Researcher: A glutamate flanked by lysines sits on a strand of our target, a DUF4412 domain-containing protein from Bacteroides.

The target sequence is: MKKLLLLLAITFSLGVSAQEQEPASKSKTIAFLSKDGSLLKKEFYDIEGGKVNGVGFQNIIITDEKTKEKVGALRISTSYYSSALKNSETFIGTLDYDELDACIKSLEYMNDNIIRKIPETYTECEYSSRDGIRMNVFWSSKRKWAFMIQTKSYTNRSTQYLDITSLPVVIINLKNAQVQLKETLAIQPK

The starting nanobody is: QVQLVESGGGLVQAGGSLKVSCAASGRTFSDDYVAWFRQAPGKEREFVSGISLAGNPLYADSVKGRFTISRDNTKNTVSLQMDSLKPEDTAVYYCAADDDGLLITSNPDSFDYWGQGTQVTVSS

Computed backbone of the complex, before any changes:
């Protein structure tokens, strides 16, 4: 009783905010989106081949109409279908433009090196973005490499599991996204 | 070692023109968002102009129509042509760079690389 009351007092003074509060996103794009009182124009651009087994890839250009500040980024989407509720929920993660090169190189390293060996013990290799997107290769219980993309950290429903053959396809999508972002902004200088 | 070096500052009469340039070493500007900030004595540093990797410019309202930002990726430089200068334009002008070349912003906290500045003085 007294020890429980002390624990409740400590946790209450620290706040239930320690209840697994997600850290604020370190994404430059999310910071841009979070400005109070801004008037934002959002332009969405499809990417050729931009859907890979339920994972969507789509570029976005966001303009603050008052300041004319802009940001270009990649949206990655995953969906969760609940058979119990007969509905879907879509999760969006954002990959900042300056993260694309490192993400591509990380996935290329996974594809060219990590998955080419049978590991001695359970092994996974993870790329994490500033917005909390995770892209992992892992040695599955079926004794083969598997691939997954999670668009929202701490949210298992945002995870899409993929065949390892999707890894090179995702790499191509990321490269196409990078080129399209550059070209879209070059065409529309103002 | 990344260095941004501004040049072209000086003293000019009101209504005159001046061009400041920023050269980078240890880093290529071609994928950067590059901006000019200025700071007058006793004031906070303020945004002047920026240019995306694709050449899209952004200008502060106080300089729009008088200043022109440009980039030359073959020379690894960004320049600010300043026309119709006013005494209020007197400041140290700083070059800044951010490696997200498509984040076109006036927020100084977005920039990781800064030059040491060049003095621009506009006499009455």
């Amino acid at each position: 009783m007294k020890k429980l009351l002390l624990l409740l007092a400590i946790t209450f003074s620290l706040g239930v905010s320690a209840q697994e509060q997600e850290p604020a996103s370190k994404s430059k794009t999310i910071a841009f989106l979070s400005k109070d009182g801004s008037l934002l124009k959002k332009e969405f651009y499809d990417i050729e081949g931009g859907k890979v087994n339920g994972v969507g890839f789509q570029n976005i250009i966001i303009t603050d109409e008052k300041t004319k500040e802009k940001v270009g980024a990649l949206r990655i989407s995953t969906s969760y279908y609940s058979s119990a509720l007969k509905n879907s929920e879509t999760f969006i993660g954002t990959l900042d433009y300056d993260e694309l090169d490192a993400c591509i190189k990380s996935l290329e390293y996974m594809n060219d090196n990590i998955i080419r060996k049978i590991p001695e013990t359970y092994t996974e290799c993870e790329y994490s973005s500033r917005d909390g997107i995770r892209m992992n290769v892992f040695w599955s219980s079926k004794r083969k490499w598997a691939f997954m993309i999670q668009t929202k950290s701490y949210t298992n429903r945002s995870t899409q599991y993929l065949d390892i053959t999707s890894l090179p396809v995702v790499i191509i999508n990321l490269k196409n996204a990078q080129v399209q972002l550059k070209e879209t902004l070059a065409i529309q200088p103002k | 070692q990344v260095q941004l070096v501004e040049s072209g500052g000086g003293l000019v009469q009101a209504g005159g023109s001046l061009k400041v340039s920023c050269a980078a070493s240890g880093r290529t500007f071609s994928d950067d968002y590059v901006a000019w900030f200025r700071q007058a004595p006793g004031k906070e540093r303020e945004f002047v102009s920026g240019i995306s990797l694709a050449g899209n410019p952004l200008y502060a309202d106080s300089v729009k129509g008088r200043f022109t930002i440009s980039r030359d990726n073959t020379k690894n430089t960004v320049s600010l042509q300043m026309d119709s200068l006013k005494p209020e334009d007197t400041a140290v002008y700083y070059c800044a760079a951010d490696d997200d070349g498509l984040l076109i912003t006036s927020n100084p906290d977005s920039f990781d690389y800064w030059g040491q500045g060049t003095q621009v003085t506009v006499s009455s």

How do they meet?

Modeller: The binder's CDR3 hydrogen-bonds to that glutamate, E69, and pairs backbone to backbone with target K70 and G72. All structures and outcomes here are predictions, with no affinity measurements behind them. Each candidate is compared with the parent sequence, the best design so far.

Researcher: Binder D99 forms a salt bridge with target K28 and rests against target D98, while binder L103 touches target K28 and V71. What does D99H/L103E do?

Modeller: Predicted affinity falls sharply, and no reliable pose emerges. Losing a salt bridge and charging a hydrophobic contact could both hurt, but their effects cannot be separated.

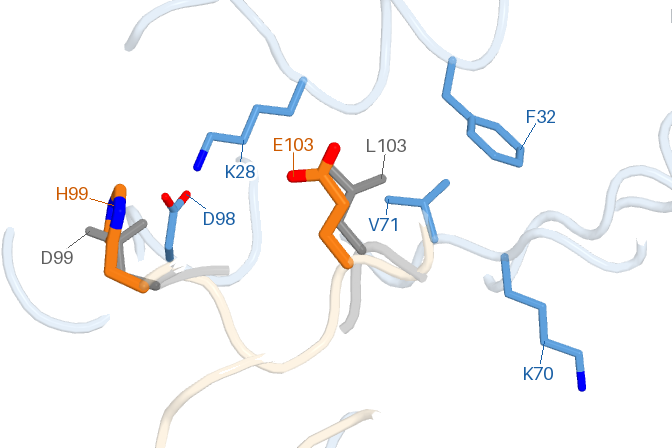
D99H/L103E is overlaid on the parent pose near target K28, V71 and D98, with old side chains gray, new ones orange and target residues blue. Each close-up shows one of several predicted models, with close polar atoms joined by dashes; the discussion ignores those that don't recur across predictions.

Researcher: And L102E? This CDR3 leucine nestles against target Y97, L181 and L185, its backbone bonded to G72.

Modeller: The candidate is expected to be a far weaker binder, with no dependable placement. Burying a carboxylate among those nonpolar side chains is probably costly.

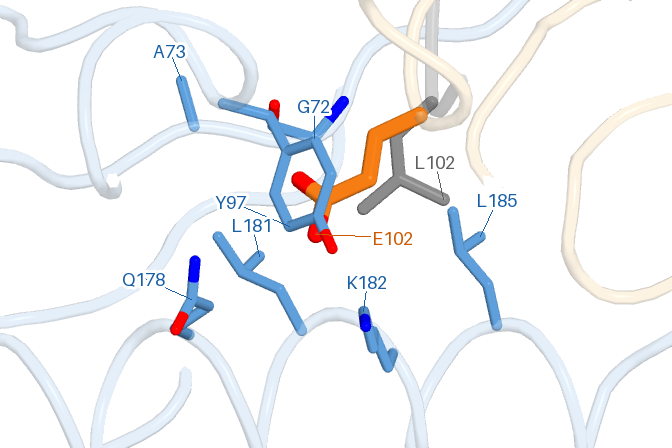
L102E is overlaid on the parent pose near target Y97, L181 and L185.

Researcher: Binder G55, in CDR2, has no consistent contact, and binder S106 hydrogen-bonds to target E69. What about G55W/S106R?

Modeller: The modelled interface improves, and both mutations are kept. W55 lies against target I61, K70, V71 and L185, with a backbone hydrogen bond to Q188. R106 keeps its backbone bond to target E69 and reaches the T67 backbone, though binder D99 loses its salt bridge. Added burial and new hydrogen bonds plausibly help, but neither mutation can take sole credit.

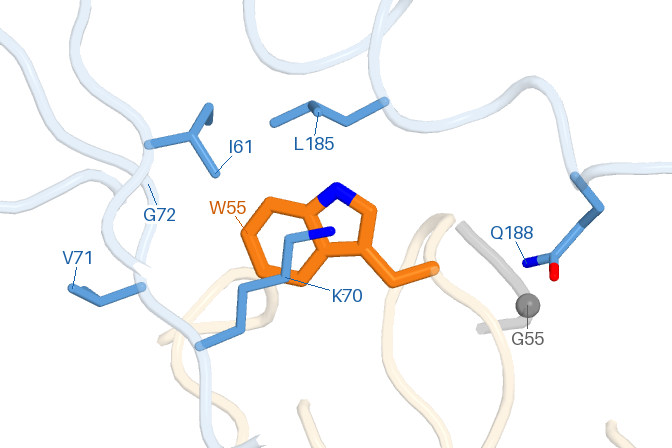
G55W is shown near target I61, K70 and L185, with the old binder overlaid on the new pose.

Researcher: Binder A54 touches target L185 and A186, and binder I104 rests on target K70 and pairs with its backbone. How does A54G/I104A fare?

Modeller: It is predicted to destabilize the complex greatly, leaving the pose uncertain. Both mutations remove nonpolar surface, and glycine may loosen CDR2, so either could be responsible.

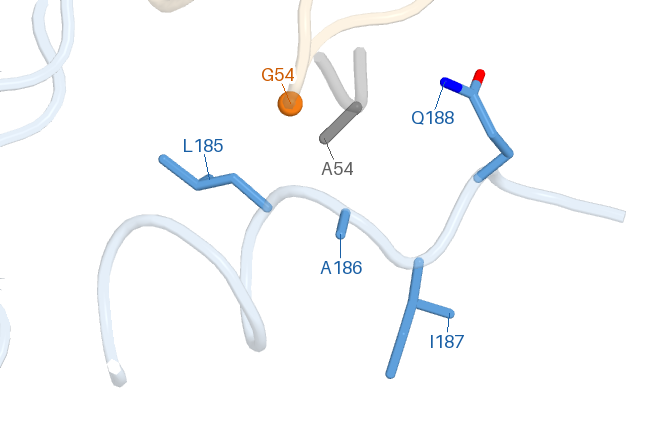
A54G is overlaid on the parent pose near target L185 and A186.

Researcher: What about L102M, at the leucine facing target Y97, L181 and L185?

Modeller: Predicted affinity rises, so M102 joins the parent sequence. It keeps the backbone bond to target G72 and touches G72, Y97, L181 and K182, giving up L185. Binder I104 gains contact with target E69, while binder W55 leaves V71. A flexible hydrophobic chain may fit this pocket better.

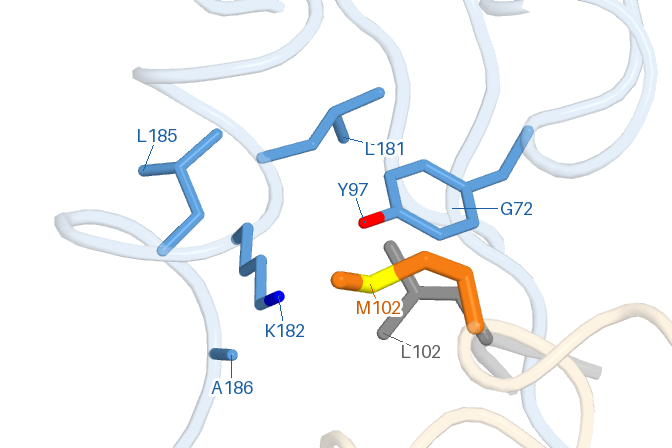
L102M is shown among target G72, Y97, L181 and K182.

Researcher: Binder D98 forms a salt bridge with target K28, near the target's own D98. What follows from D98E?

Modeller: It is expected to reduce affinity. The salt bridge and the nearby like charge both persist. Binder D100 gains a hydrogen bond, but binder D99 and I104 lose packing against target D98 and E69, respectively. Perhaps the extra length shifts the loop.

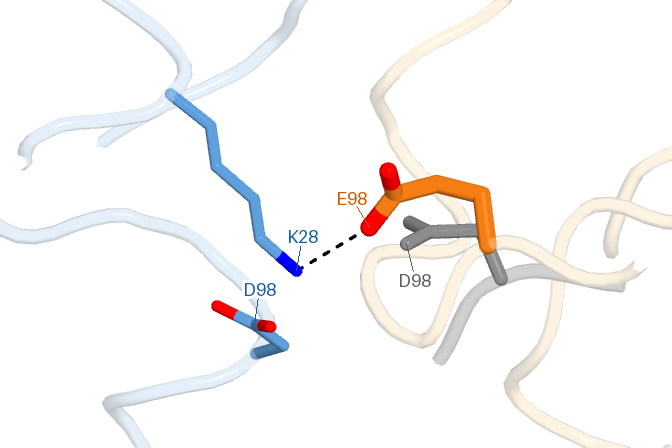
Binder D98E is shown beside target K28 and D98.

Researcher: Binder N107 only grazes target E69. What does N107F do?

Modeller: The modelled interface deteriorates markedly. F107 is just as peripheral. Binder W55 gains a hydrogen bond, while binder M102 and I104 lose some packing, but these shifts hardly explain so large an effect.

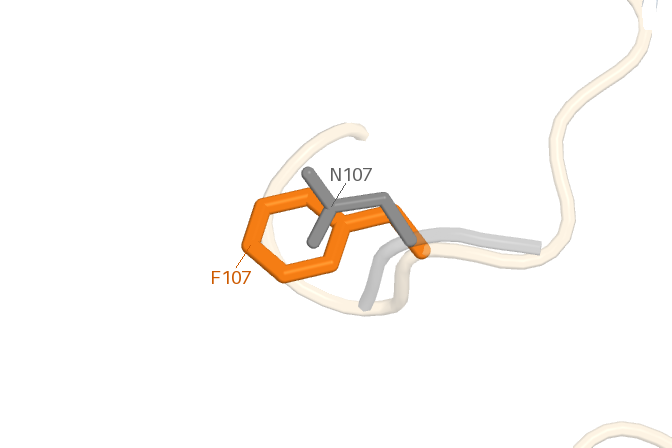
N107F is shown with no target residue close enough to draw.

Researcher: And D100G? This aspartate leans on target K28 and D98, near the negative charges of target D96 and D98.

Modeller: Predicted affinity falls steeply. G100 scarcely reaches target Y97 and D98, although binder D112 gains a salt bridge to K28. Lost packing and a floppier CDR3 probably outweigh any relief from repulsion.

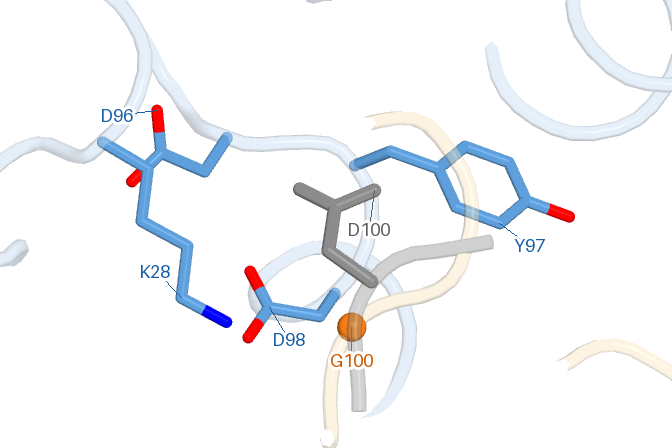
D100G is shown near target K28, D96, Y97 and D98.

Researcher: Binder I104 lies along target E69 and K70, bonded to the latter's backbone. What about I104K?

Modeller: That is expected to make a much weaker binder, without a settled pose. Lysine may be repelled by target K70, and it lacks the branching that suits isoleucine to strand pairing.

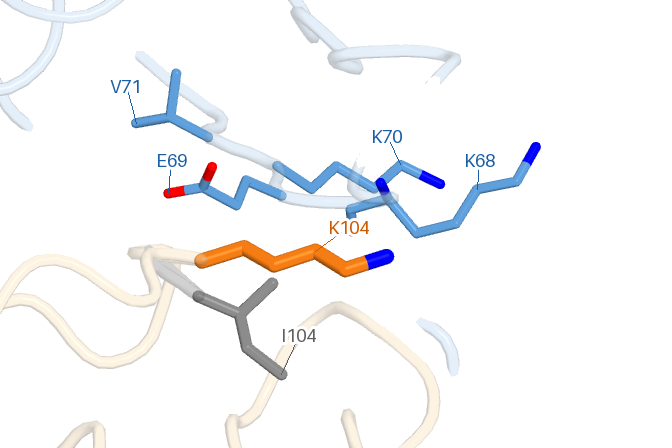
I104K is overlaid on the parent pose near target K68, E69 and K70.

Researcher: Binder R106 hydrogen-bonds to target T67 and E69. How does R106D fare?

Modeller: It is predicted to destabilize the complex severely, and no trustworthy pose remains. Aspartate is probably too short to reach target T67, and it would put negative charge beside E69.

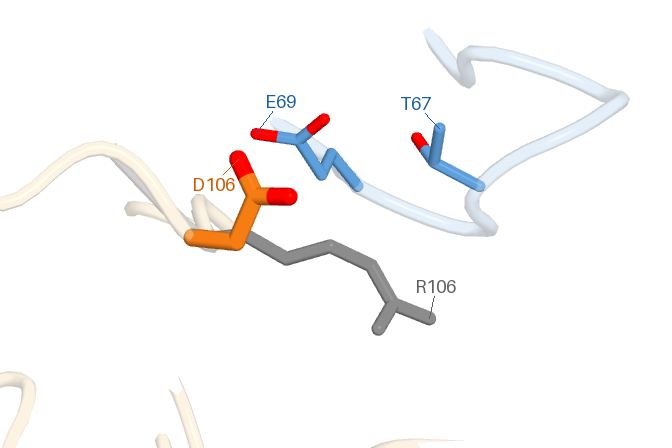
R106D is overlaid on the parent pose near target T67 and E69.

Researcher: Binder T105 also hydrogen-bonds to target E69. What happens with T105L?

Modeller: A large fall in affinity is predicted, with no clear binding geometry. Leucine is bulkier and has no hydroxyl, so it likely deprives the glutamate of a polar partner.

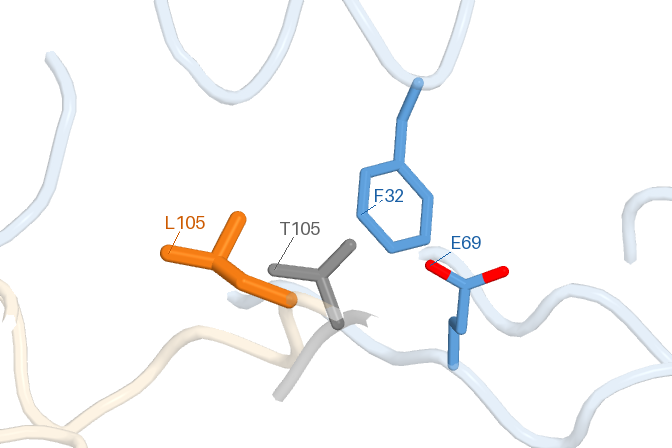
T105L is overlaid on the parent pose near target F32 and E69.

Researcher: And M102V, where the methionine meets target G72, Y97, L181 and K182?

Modeller: It is expected to reduce affinity greatly, and the pose is unresolved. Hydrophobicity alone seems insufficient, since valine probably cannot reach as deep as leucine or methionine.

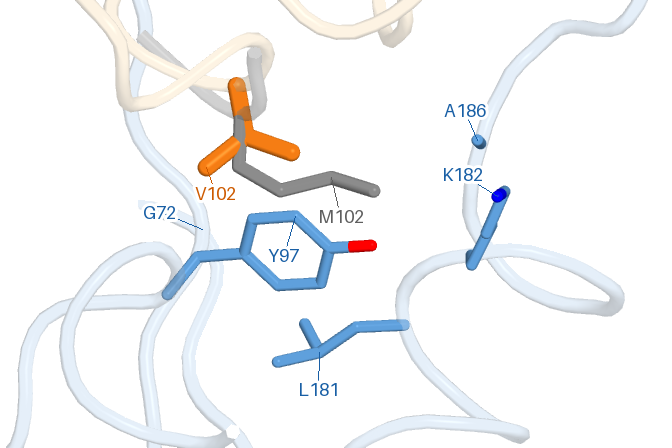
M102V is overlaid on the parent pose near target G72, Y97 and L181.

Researcher: In CDR2, binder L58 rests against target K68. What does L58V do?

Modeller: The modelled interface deteriorates substantially. V58 only brushes target T67 and K68, and some CDR3 contacts rearrange. The shorter side chain apparently cannot cover the lysine's aliphatic stem.

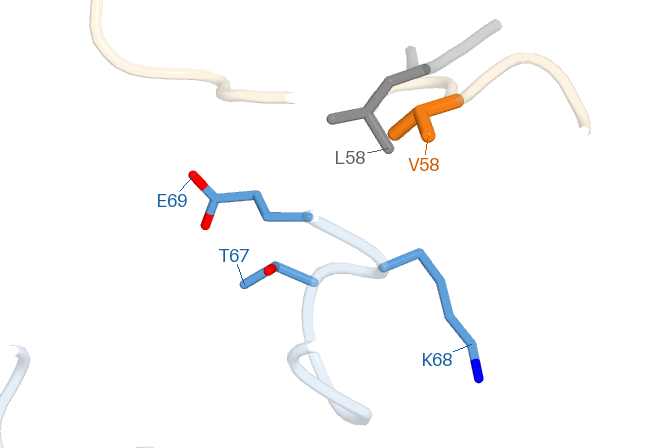
L58V is shown near target T67, K68 and E69.

Researcher: What about L58Y at that same contact with target K68?

Modeller: This candidate is also expected to bind far more weakly. Y58 loses that contact and merely skims target K70 and L185. Binder W55 comes away from target I61 and K70, although binder D99 regains its salt bridge. Taken with valine, this suggests a space suited to leucine's size and shape.

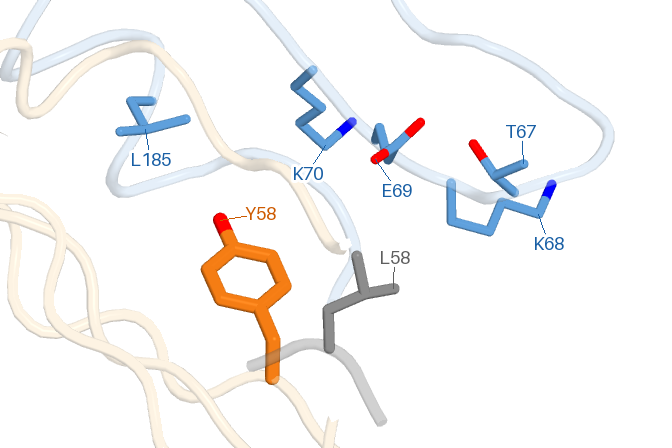
L58Y is shown near target K68, K70 and L185.

Researcher: Binder D99 presses against the like-charged target D98. How does D99T fare?

Modeller: It is expected to enhance affinity and is carried forward. T99 hydrogen-bonds to target K28 and D98 while still touching the latter, and binder D112 gains a salt bridge to K28. A neutral hydroxyl can partner either charge, probably replacing repulsion with favorable bonding.

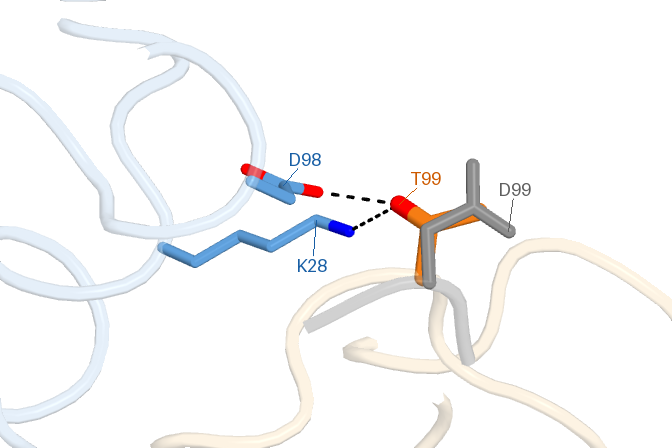
D99T is shown beside target K28 and D98.

Researcher: Binder L53, in CDR2, now touches target Y97 and K182. What about L53F?

Modeller: It is predicted to stabilize the complex and enters the parent sequence. F53 keeps those contacts and adds target A186. Binder L58 gains target E69, while binder M102 loses K182. The broader ring may cover this patch more fully.

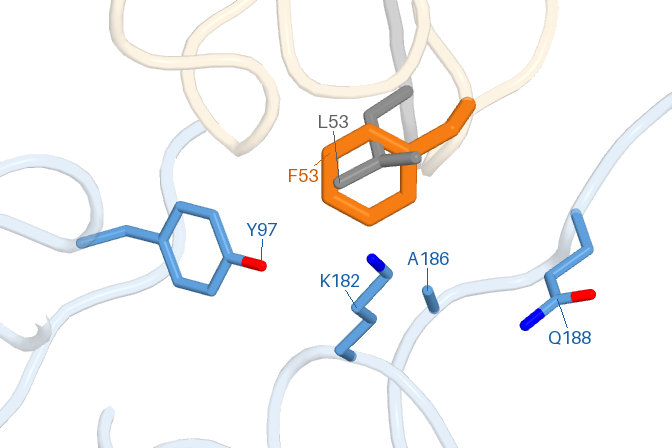
L53F is shown near target Y97, K182 and A186.

Researcher: And N107D, at the asparagine that lightly brushes target E69?

Modeller: Predicted affinity falls heavily, with no convincing pose. Repulsion from target E69 is possible, but neutral phenylalanine also fares badly. Asparagine may support the loop's shape, something the contacts cannot establish.

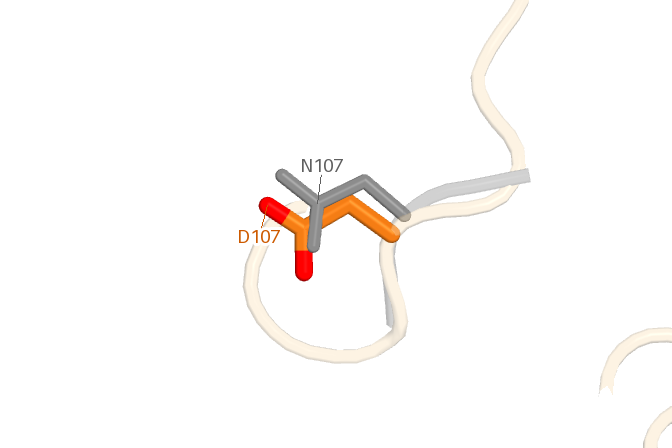
N107D is overlaid on the parent pose, with no target residue close enough to draw.

Researcher: Which design is best overall?

Modeller: The one carrying L53F/G55W/D99T/L102M/S106R. Its modelled interface is confident, and it is expected to be a much stronger binder than the starting nanobody.

Its sequence is: QVQLVESGGGLVQAGGSLKVSCAASGRTFSDDYVAWFRQAPGKEREFVSGISFAWNPLYADSVKGRFTISRDNTKNTVSLQMDSLKPEDTAVYYCAADTDGMLITRNPDSFDYWGQGTQVTVSS

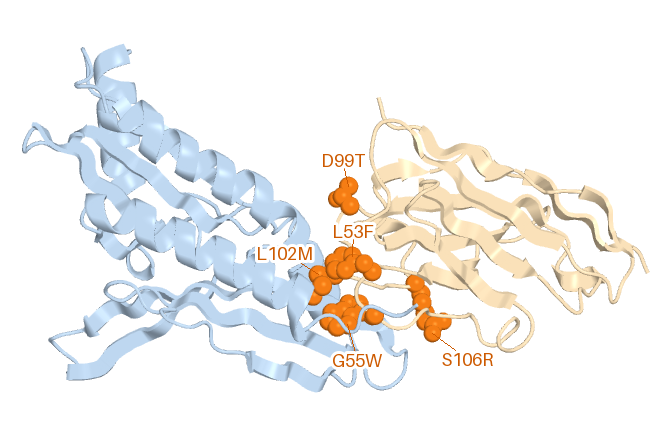
The final complex shows the target in pale blue and the binder in pale orange, with mutated side chains as orange spheres.

Researcher: What does this target want from a binder?

Modeller: The predictions favor a CDR3 paired with the backbone of target K70 and G72, with a long hydrophobic side chain at binder position 102 and isoleucine at 104. They favor hydrogen bonds to target E69 from binder T105 and the backbone of 106. Near target K28 and D98, they prefer a small, neutral hydrogen-bonding residue at binder 99, with aspartates kept at 98 and 100.

In CDR2, they favor phenylalanine at 53, leucine at 58 and tryptophan at 55, the last supported only together with R106. They argue against glutamate or valine at binder 102, lysine at 104, leucine at 105, acid at 106, glycine at 100 and replacing N107, however peripheral it looks.